The target is the outer-membrane lipoprotein carrier protein from Ferrimonas.

Target sequence: MNKPFYAAALMGLAAMPLTANEADALQQRLAALSQFSAEFEQQAFDFDGQLVQESQGLIALQAPLRFAWEQSEPEPLTLVSDGEAVWYFDPFVEQVTVTPVEQALAQTPLALISSQDSALWAQWQVSKVDGCYQLVQKEQPEITMGICFSGEAIESLTLTDAQGTKTVMSLKAFSDQPVAAERFVFEPADGVFIDDQR

Starting nanobody, numbered sequentially along the chain: QVQLVESGGGLVQAGGSLRLSCAASGFDNPVWRMEWYRQAPGKEREGLGAIFTNGHGTRYADSVKGRFTISRDNAKNTVYLQMNSLKPEDTAVYYCNVRTFENIFNNYSYWGQGTQVTVSA

Backbone model:
């Protein structure tokens, strides 16, 4: 009576790729930064790699969807989200343009920083390289973003749009201390023209 | 590829008129506004005025108010600077600037190469 030979092959558990978890890791890391302020320097490069914009100023953010962008160079510009609309104030022409906040944030790193919406996060393939997160839009993979950290602080944000224009925003003097709520309110002075595109 | 082409510069006598054009092309993002600037030798660049796509926000620097007029042709994506009653102090390189808006992060400014205007006494 011959007993069959039992070869028990223990196949090791296939480790799931860690890259499948990088979106969750980035989202958790950004959730811990529910508010912050920083100095910014921004550079934009056209598709030929030529510098077309260099600017600097202050940025503050308070999730959800509140932010303030106060450009000082090359010329003053104020951009404020109150959580519902974005107010673009240009003191040179004394005009404000108002847009829905969702439209103003679309396809930007600030949308991901300011939102935990799972449908939004599902649009992006996330990977990590050398302390930076790289994000590729799943339906338009020419659109990419980068979020780099130095310790717990955001060091830089990048965006490559559909035309290949690359914008790099570097953050300095980063602070996660509370930001005063009045930073996120814009009230036009008398005589300011309002271009309401809501 | 974004291109801004200024034209219409040249030599003109004081009291004369000149019309500058700035043709904009290669923008996929909506043009938010178009602006005219000038820079005289040894001076800082001076903003002259701006016009939005919807025609709102036209403003003129005090140095040119009443003499210069900005207009646009949306079908040609072109902005014009009509300069009347020219003075020698209007001698400068004139630049067009275009601002686009897609979102708050893609809020870019583009400069033309400039066109020389020389006003002789």
């Amino acid at each position: 009576m011959n007993k069959p030979f039992y070869a028990a092959a223990l196949m090791g558990l296939a480790a799931m790729p860690l890259t499948a978890n990088e979106a969750d890791a980035l989202q958790q890391r950004l959730a811990a930064l529910s508010q912050f302020s920083a100095e910014f320097e921004q550079q934009a490069f056209d598709f030929d790699g030529q510098l077309v914009q260099e600017s600097q100023g202050l940025i503050a953010l308070q999730a959800p969807l509140r932010f303030a962008w106060e450009q000082s160079e090359p010329e003053p510009l104020t951009l404020v989200s109150d959580g519902e609309a974005v107010w673009y104030f240009d003191p040179f022409v004394e005009q404000v343009t108002v847009t829905p906040v969702e439209q103003a944030l679309a396809q930007t790193p600030l949308a991901l920083i300011s939102s935990q919406d799972s449908a939004l996060w599902a649009q992006w393939q996330v990977s990590k390289v050398d302390g930076c997160y790289q994000l590729v839009q799943k339906e338009q993979p020419e659109i990419t973003m980068g979020i780099c950290f130095s310790g717990e602080a955001i060091e830089s944000l990048t965006l490559t749009d559909a035309q290949g224009t690359k914008t790099v925003m570097s953050l300095k003097a980063f602070s996660d201390q509370p930001v005063a709520a009045e930073r996120f309110v814009f009230e036009p002075a008398d005589g300011v023209f309002i271009d309401d595109q809501r | 590829q974004v291109q801004l082409v200024e034209s219409g510069g040249g030599l003109v006598q004081a009291g004369g008129s000149l019309r500058l054009s700035c043709a904009a092309s290669g923008f996929d993002n909506p043009v938010w506004r178009m602006e005219w600037y000038r820079q005289a030798p040894g001076k800082e660049r001076e903003g002259l005025g701006a016009i939005f796509t919807n025609g709102h926000g036209t403003r003129y620097a005090d140095s040119v108010k009443g003499r210069f007029t900005i207009s646009r042709d949306n079908a040609k994506n072109t902005v014009y600077l009509q300069m009347n009653s020219l003075k020698p102090e209007d001698t400068a390189v004139y630049y067009c600037n275009v601002r686009t808006f897609e979102n708050i992060f893609n809020n870019y400014s583009y400069w033309g190469q400039g066109t020389q205007v020389t006003v002789s006494a």

All structures and binding effects here are computed, and would need experiments to confirm them.

What do N29S, N106M and N107R do to the starting nanobody? N29 in CDR1 has no steady contact. In CDR3, N106 grazes target L159, D161 and T167, and N107 grazes target L77 and Y88.

Result: A predicted gain, making this the parent sequence. M106 packs on target L159 and D161, R107 hydrogen-bonds through its backbone to target Q53, and S29 stays uninvolved. The longer CDR3 side chains probably fill the site better, though no edit is isolated.

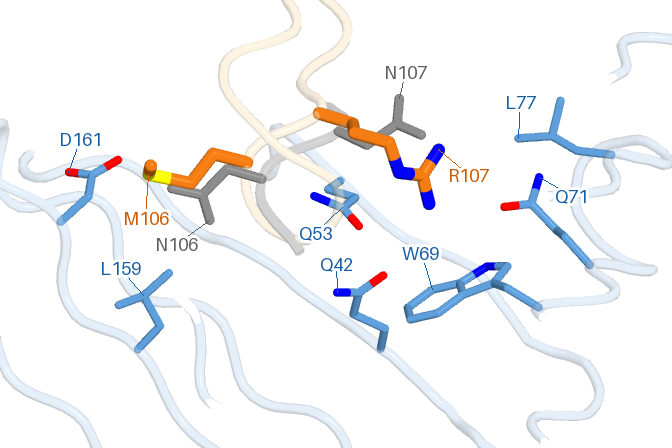
N107R and N106M near target Q53, L159 and D161, with old side chains gray, new ones orange and target residues blue. Here and below, any dashes link polar atoms that lie close in one sampled model; the text goes by what most predictions agree on, which may be fewer bonds.

How do F105I and Y108K fare in CDR3? F105 lies against target T108, P109, L110, L157, L159, T167 and M169. Binder Y108 packs on target A44, V52 and T165 and hydrogen-bonds to D161.

Result: The design is a far poorer predicted binder. It has no reliable placement, and losing either aromatic ring could be responsible.

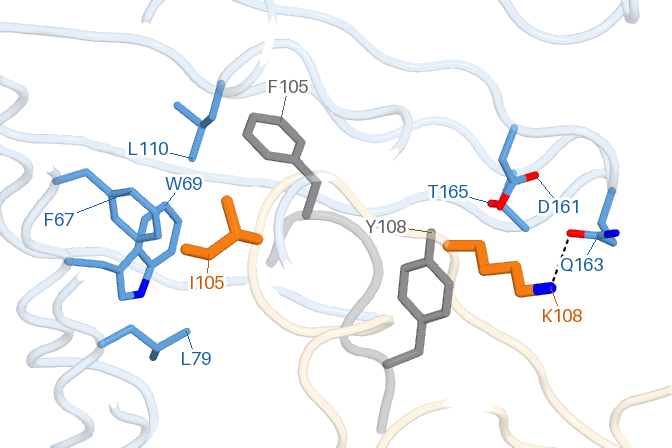
F105I and Y108K with target L79, L110, D161 and T165.

What about Y108Q alone, replacing the tyrosine that touches target A44, V52, D161 and T165?

Result: A large predicted loss, with no dependable pose. Glutamine can hydrogen-bond but lacks a broad ring, suggesting that tyrosine's shape matters.

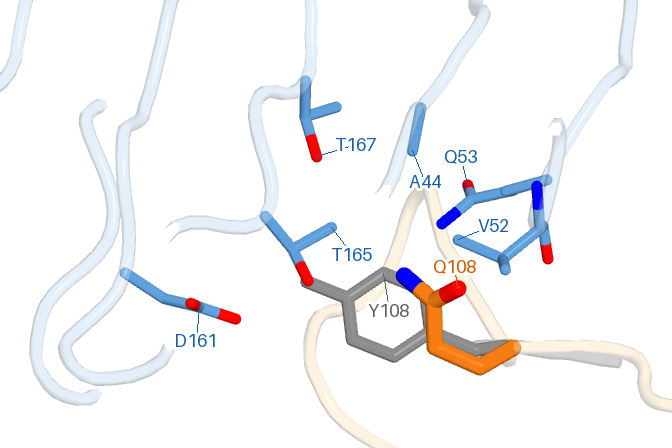
Y108Q laid onto the parent's pose, near target V52, D161 and T165.

What follows from the CDR3 edits I104P, M106S and Y108A? I104 packs on target F67, W69, L79 and L110 and shares a backbone hydrogen bond with target A104. M106 and Y108 both reach target D161.

Result: Binding is predicted to be weaker. In a shifted pose, P104 still meets target W69, L79 and L110, and its backbone bonds to Q42. S106 has no steady partner and A108 only brushes target V52, so reduced packing is a plausible cause.

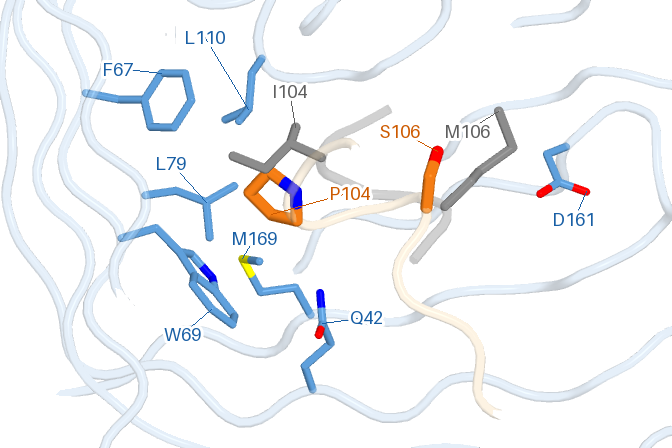
I104P and M106S with target W69, L79, L110 and D161.

How does the design respond to I104S with R107Y? I104 sits among target F67, W69, L79 and L110, while the R107 backbone bonds to target Q53.

Result: The pair is predicted to be strongly deleterious, and the pose becomes uncertain. Small, polar serine probably suits that hydrophobic pocket badly, but R107Y may contribute.

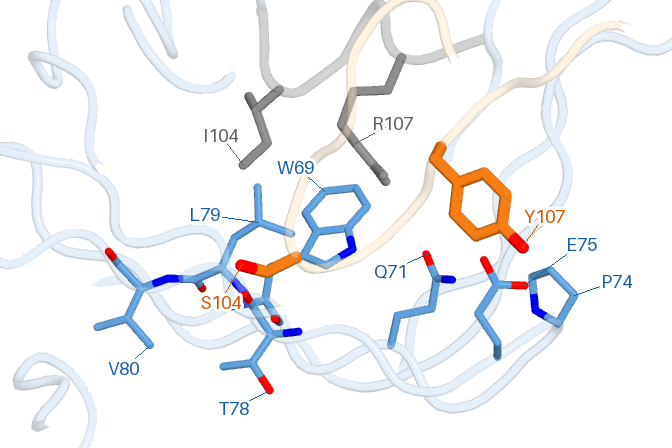
I104S and R107Y laid onto the parent's pose, near target W69, Q71 and L79.

What is the effect of N54D in CDR2, where the asparagine only skims target D195?

Result: It is predicted to be neutral, and the parent sequence stays. D54 puts a negative charge near target D195, apparently tolerated because the contact is marginal.

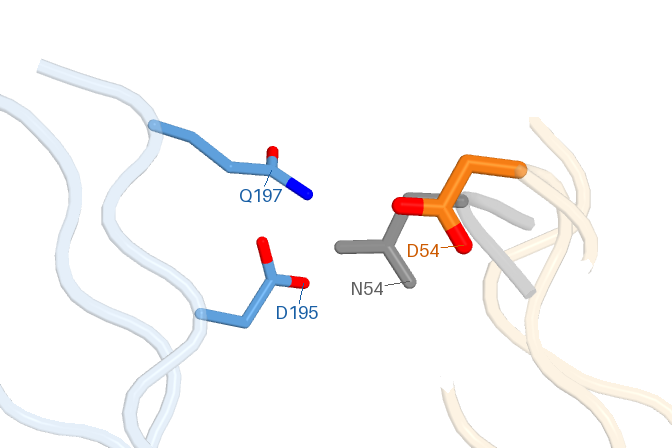
N54D beside target D195 and Q197.

What happens with Y108T, another replacement for the tyrosine on target A44, V52, D161 and T165?

Result: This design is a poorer predicted binder. T108 of the binder merely brushes target Q53, and neighboring S109 loses its backbone bond to target V52. Threonine seems too short to span the surface tyrosine covers.

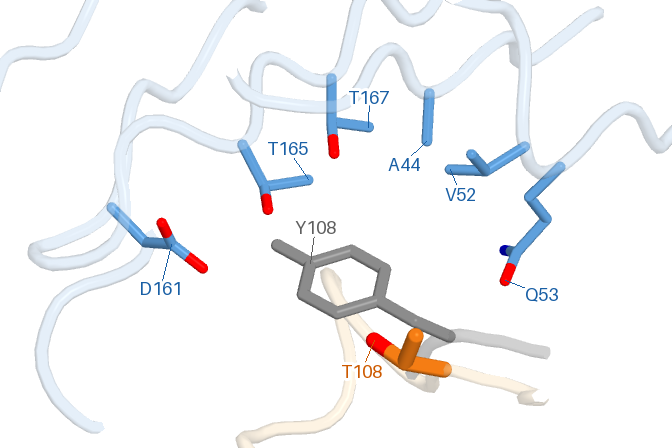
Y108T with target V52, Q53, D161 and T165.

What do E102T, F105V and Y110E do in CDR3? E102 hardly touches target Q103, F105 fills the patch around target L110, L159 and M169, and Y110 rests on target V52.

Result: The design is predicted to bind much more weakly, and no trustworthy pose emerges. Shrinking F105 is a likely cause, although the other edits cannot be excluded.

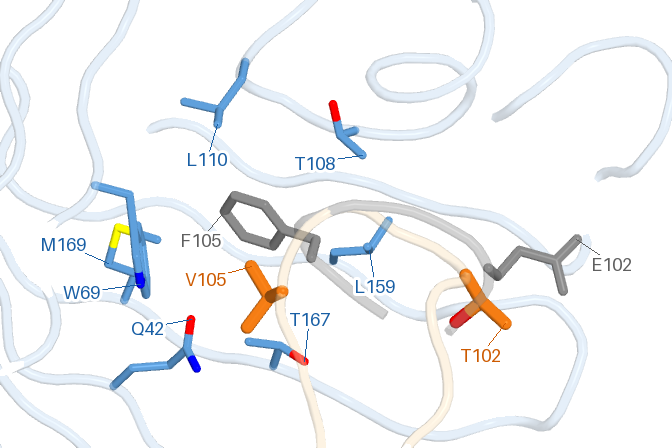
F105V and E102T with target L110, L159, T167 and M169.

How does N103L fare? This CDR3 asparagine packs on target A104 and T108 and hydrogen-bonds to the backbone of target A106.

Result: A predicted loss. The binder takes a different pose, with L103 on target W69, L77 and Y88. The small, polar asparagine may help register the loop in a way leucine cannot.

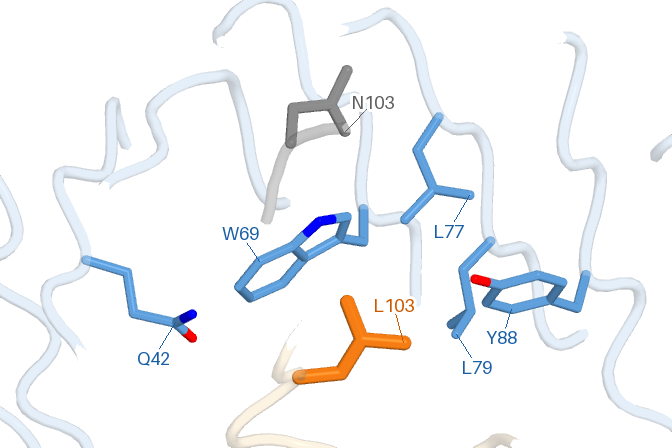
N103L near target W69, L77 and Y88, with the old binder laid onto the new pose.

What about F101M, at a CDR3 position that packs on target Y88?

Result: The edit is predicted to be deleterious. M101 still meets target Y88, while binder Y108 and S109 trade their contacts with target V52 for bonds to T167 and Q53. Flexible methionine may brace the loop less well, but the contacts give no clear explanation.

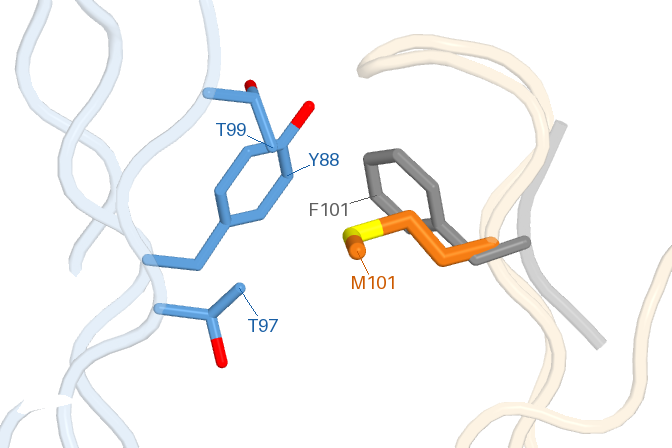
F101M with target Y88, T97 and T99.

What does F52A do in CDR2, where the phenylalanine lies on target Q95?

Result: The design is predicted to bind more tightly and becomes the parent sequence. The pose shifts and A52 packs on target V93 and Q95. In CDR1, P30 gains target T99 and Q197, and V31 replaces W32 on target Y88. Removing the ring probably lets the binder settle more snugly.

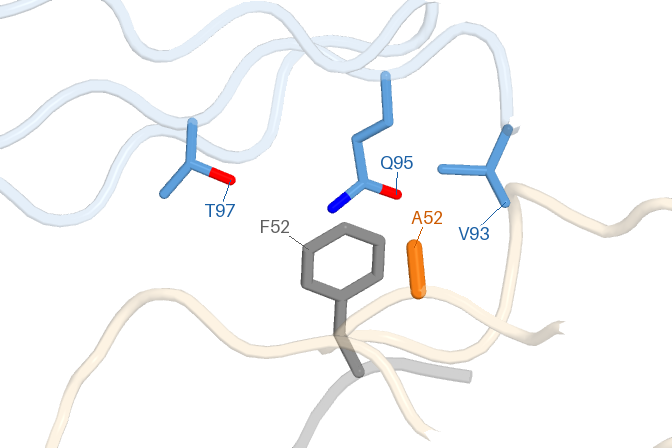
F52A with target V93, Q95 and T97.

How do N54I and F105S fare together? N54 now packs on target F193, while F105 covers its hydrophobic patch and bonds through its backbone to target T167.

Result: The predicted loss is large. I54 packs on target F193 and D195, but S105 retains only a glancing touch on T167. The emptied patch is the likelier cause.

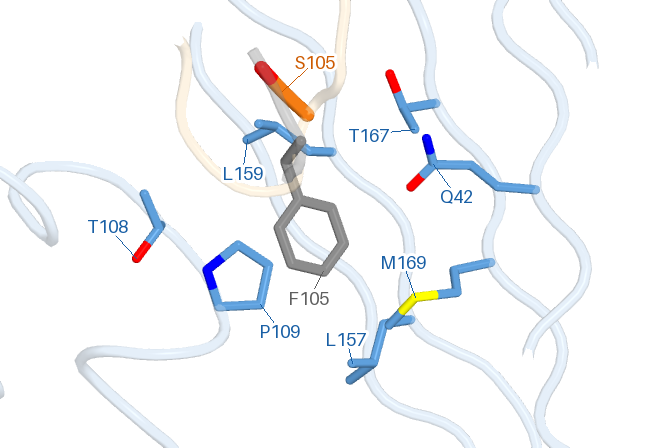
F105S with target P109, L157, L159, T167 and M169.

What follows from N54S with F101I? N54 rests on target F193, and F101 now rests on target L77.

Result: This is a better predicted binder, and both edits enter the parent sequence. S54 hydrogen-bonds to target Q95 and packs on F193 and D195, while I101 touches both L77 and Y88 of the target. A compact hydroxyl and a branched hydrophobic group each seem suitable, though their effects are not separated.

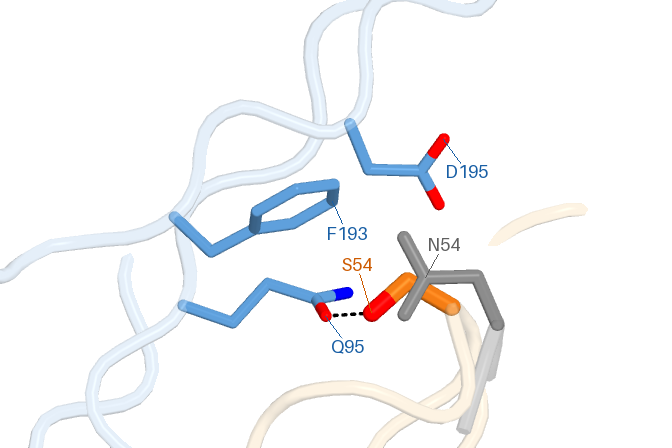
N54S with target Q95, F193 and D195.

What is the effect of T100I, at a CDR3 position with no steady target contact?

Result: It is predicted to be beneficial and joins the parent sequence. I100 also stays off the target, but binder R99 gains a salt bridge with target E75, and R107 a hydrogen bond to target Q53. The effect may be indirect, through loop shape.

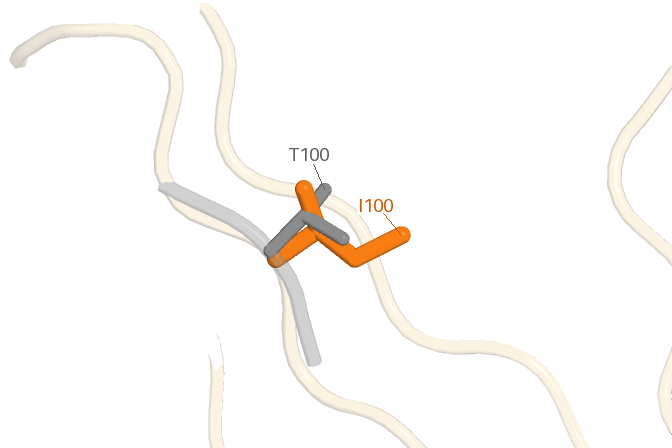
T100I, with no target residue close enough to draw.

What happens with N103Q, which lengthens the side chain lying on target A104 and T108?

Result: Weaker binding is predicted. The pose shifts, and Q103 packs on target L159, D161 and T165 and bonds to D161 and T167. Binder E102 loses its backbone bond to target Y88. Like leucine, glutamine appears to reseat the loop, and its new contacts do not compensate.

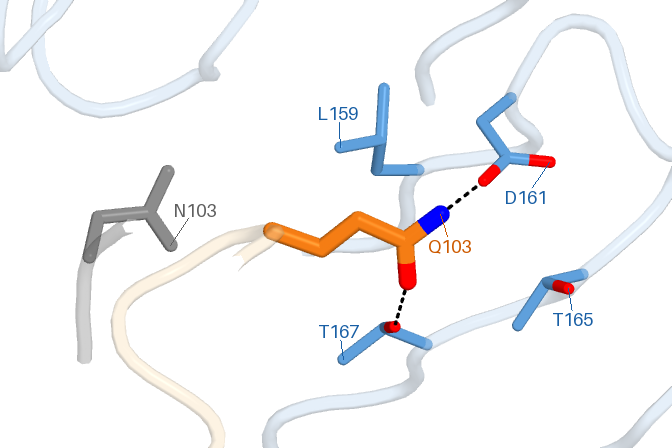
N103Q near target L159, D161, T165 and T167, with the old binder laid onto the new pose.

How do P30E, S54Y and I104V fare? P30 packs on target Q197, S54 bonds to target Q95, and I104 contacts target Q42, W69, L79, L110 and M169.

Result: A large predicted loss. E30 only grazes target Q197, and V104 packs on target F67, L79 and L110 but misses W69 and M169. Y54 keeps target F193 and D195 without bonding to Q95, and binder T53 loses its bonds to Q95 and D195. The damage is probably spread across the loops.

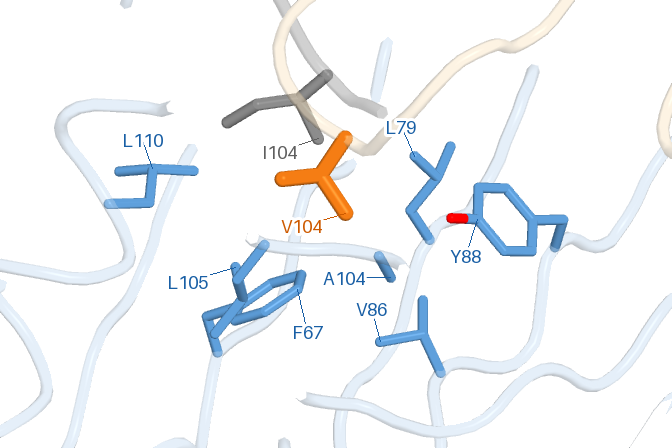
I104V with target F67, L79, A104 and L110.

The best design overall carries N29S, F52A, N54S, T100I, F101I, N106M and N107R. It is a far better predicted binder than the start, with a confidently modelled interface.

Final sequence: QVQLVESGGGLVQAGGSLRLSCAASGFDSPVWRMEWYRQAPGKEREGLGAIATSGHGTRYADSVKGRFTISRDNAKNTVYLQMNSLKPEDTAVYYCNVRIIENIFMRYSYWGQGTQVTVSA

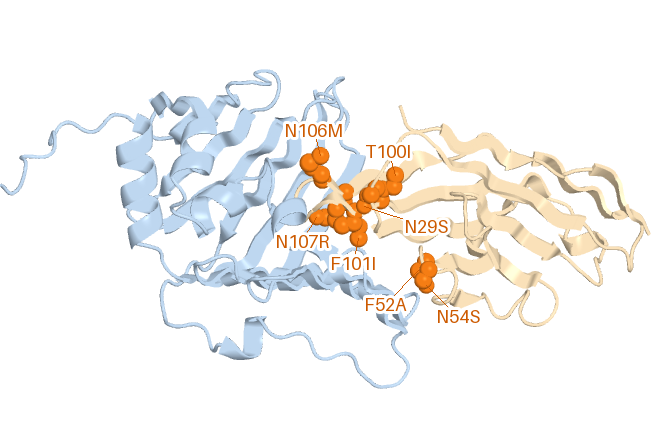
The final complex, with the target pale blue, the binder pale orange and side chains that differ from the start as orange spheres.

What does this target want from a binder? The predictions favor a hydrophobic CDR3 tip, with I104 against target W69, L79 and L110 and aromatic F105 against target P109, L157, L159 and M169. Around it they favor asparagine at binder position 103, tyrosine at 108 reaching target D161 and T165, and hydrophobic packing from I101 and M106, with isoleucine at 100 helping indirectly.

Polar contacts complete the modelled site. Binder R107 bonds to target Q42, Q53, S55 and Q71, while binder R33 pairs with target E75 and D90, and R99 with E75. In CDR2, the predictions favor small A52 and the hydroxyl-bearing T53 and S54 beside target Q95.

They argue against a bulky ring at binder position 52, methionine at 101, larger residues at 103 and removing the ring at 108. Shrinking 104 or 105 also looks unfavorable, although those edits only ever come alongside others.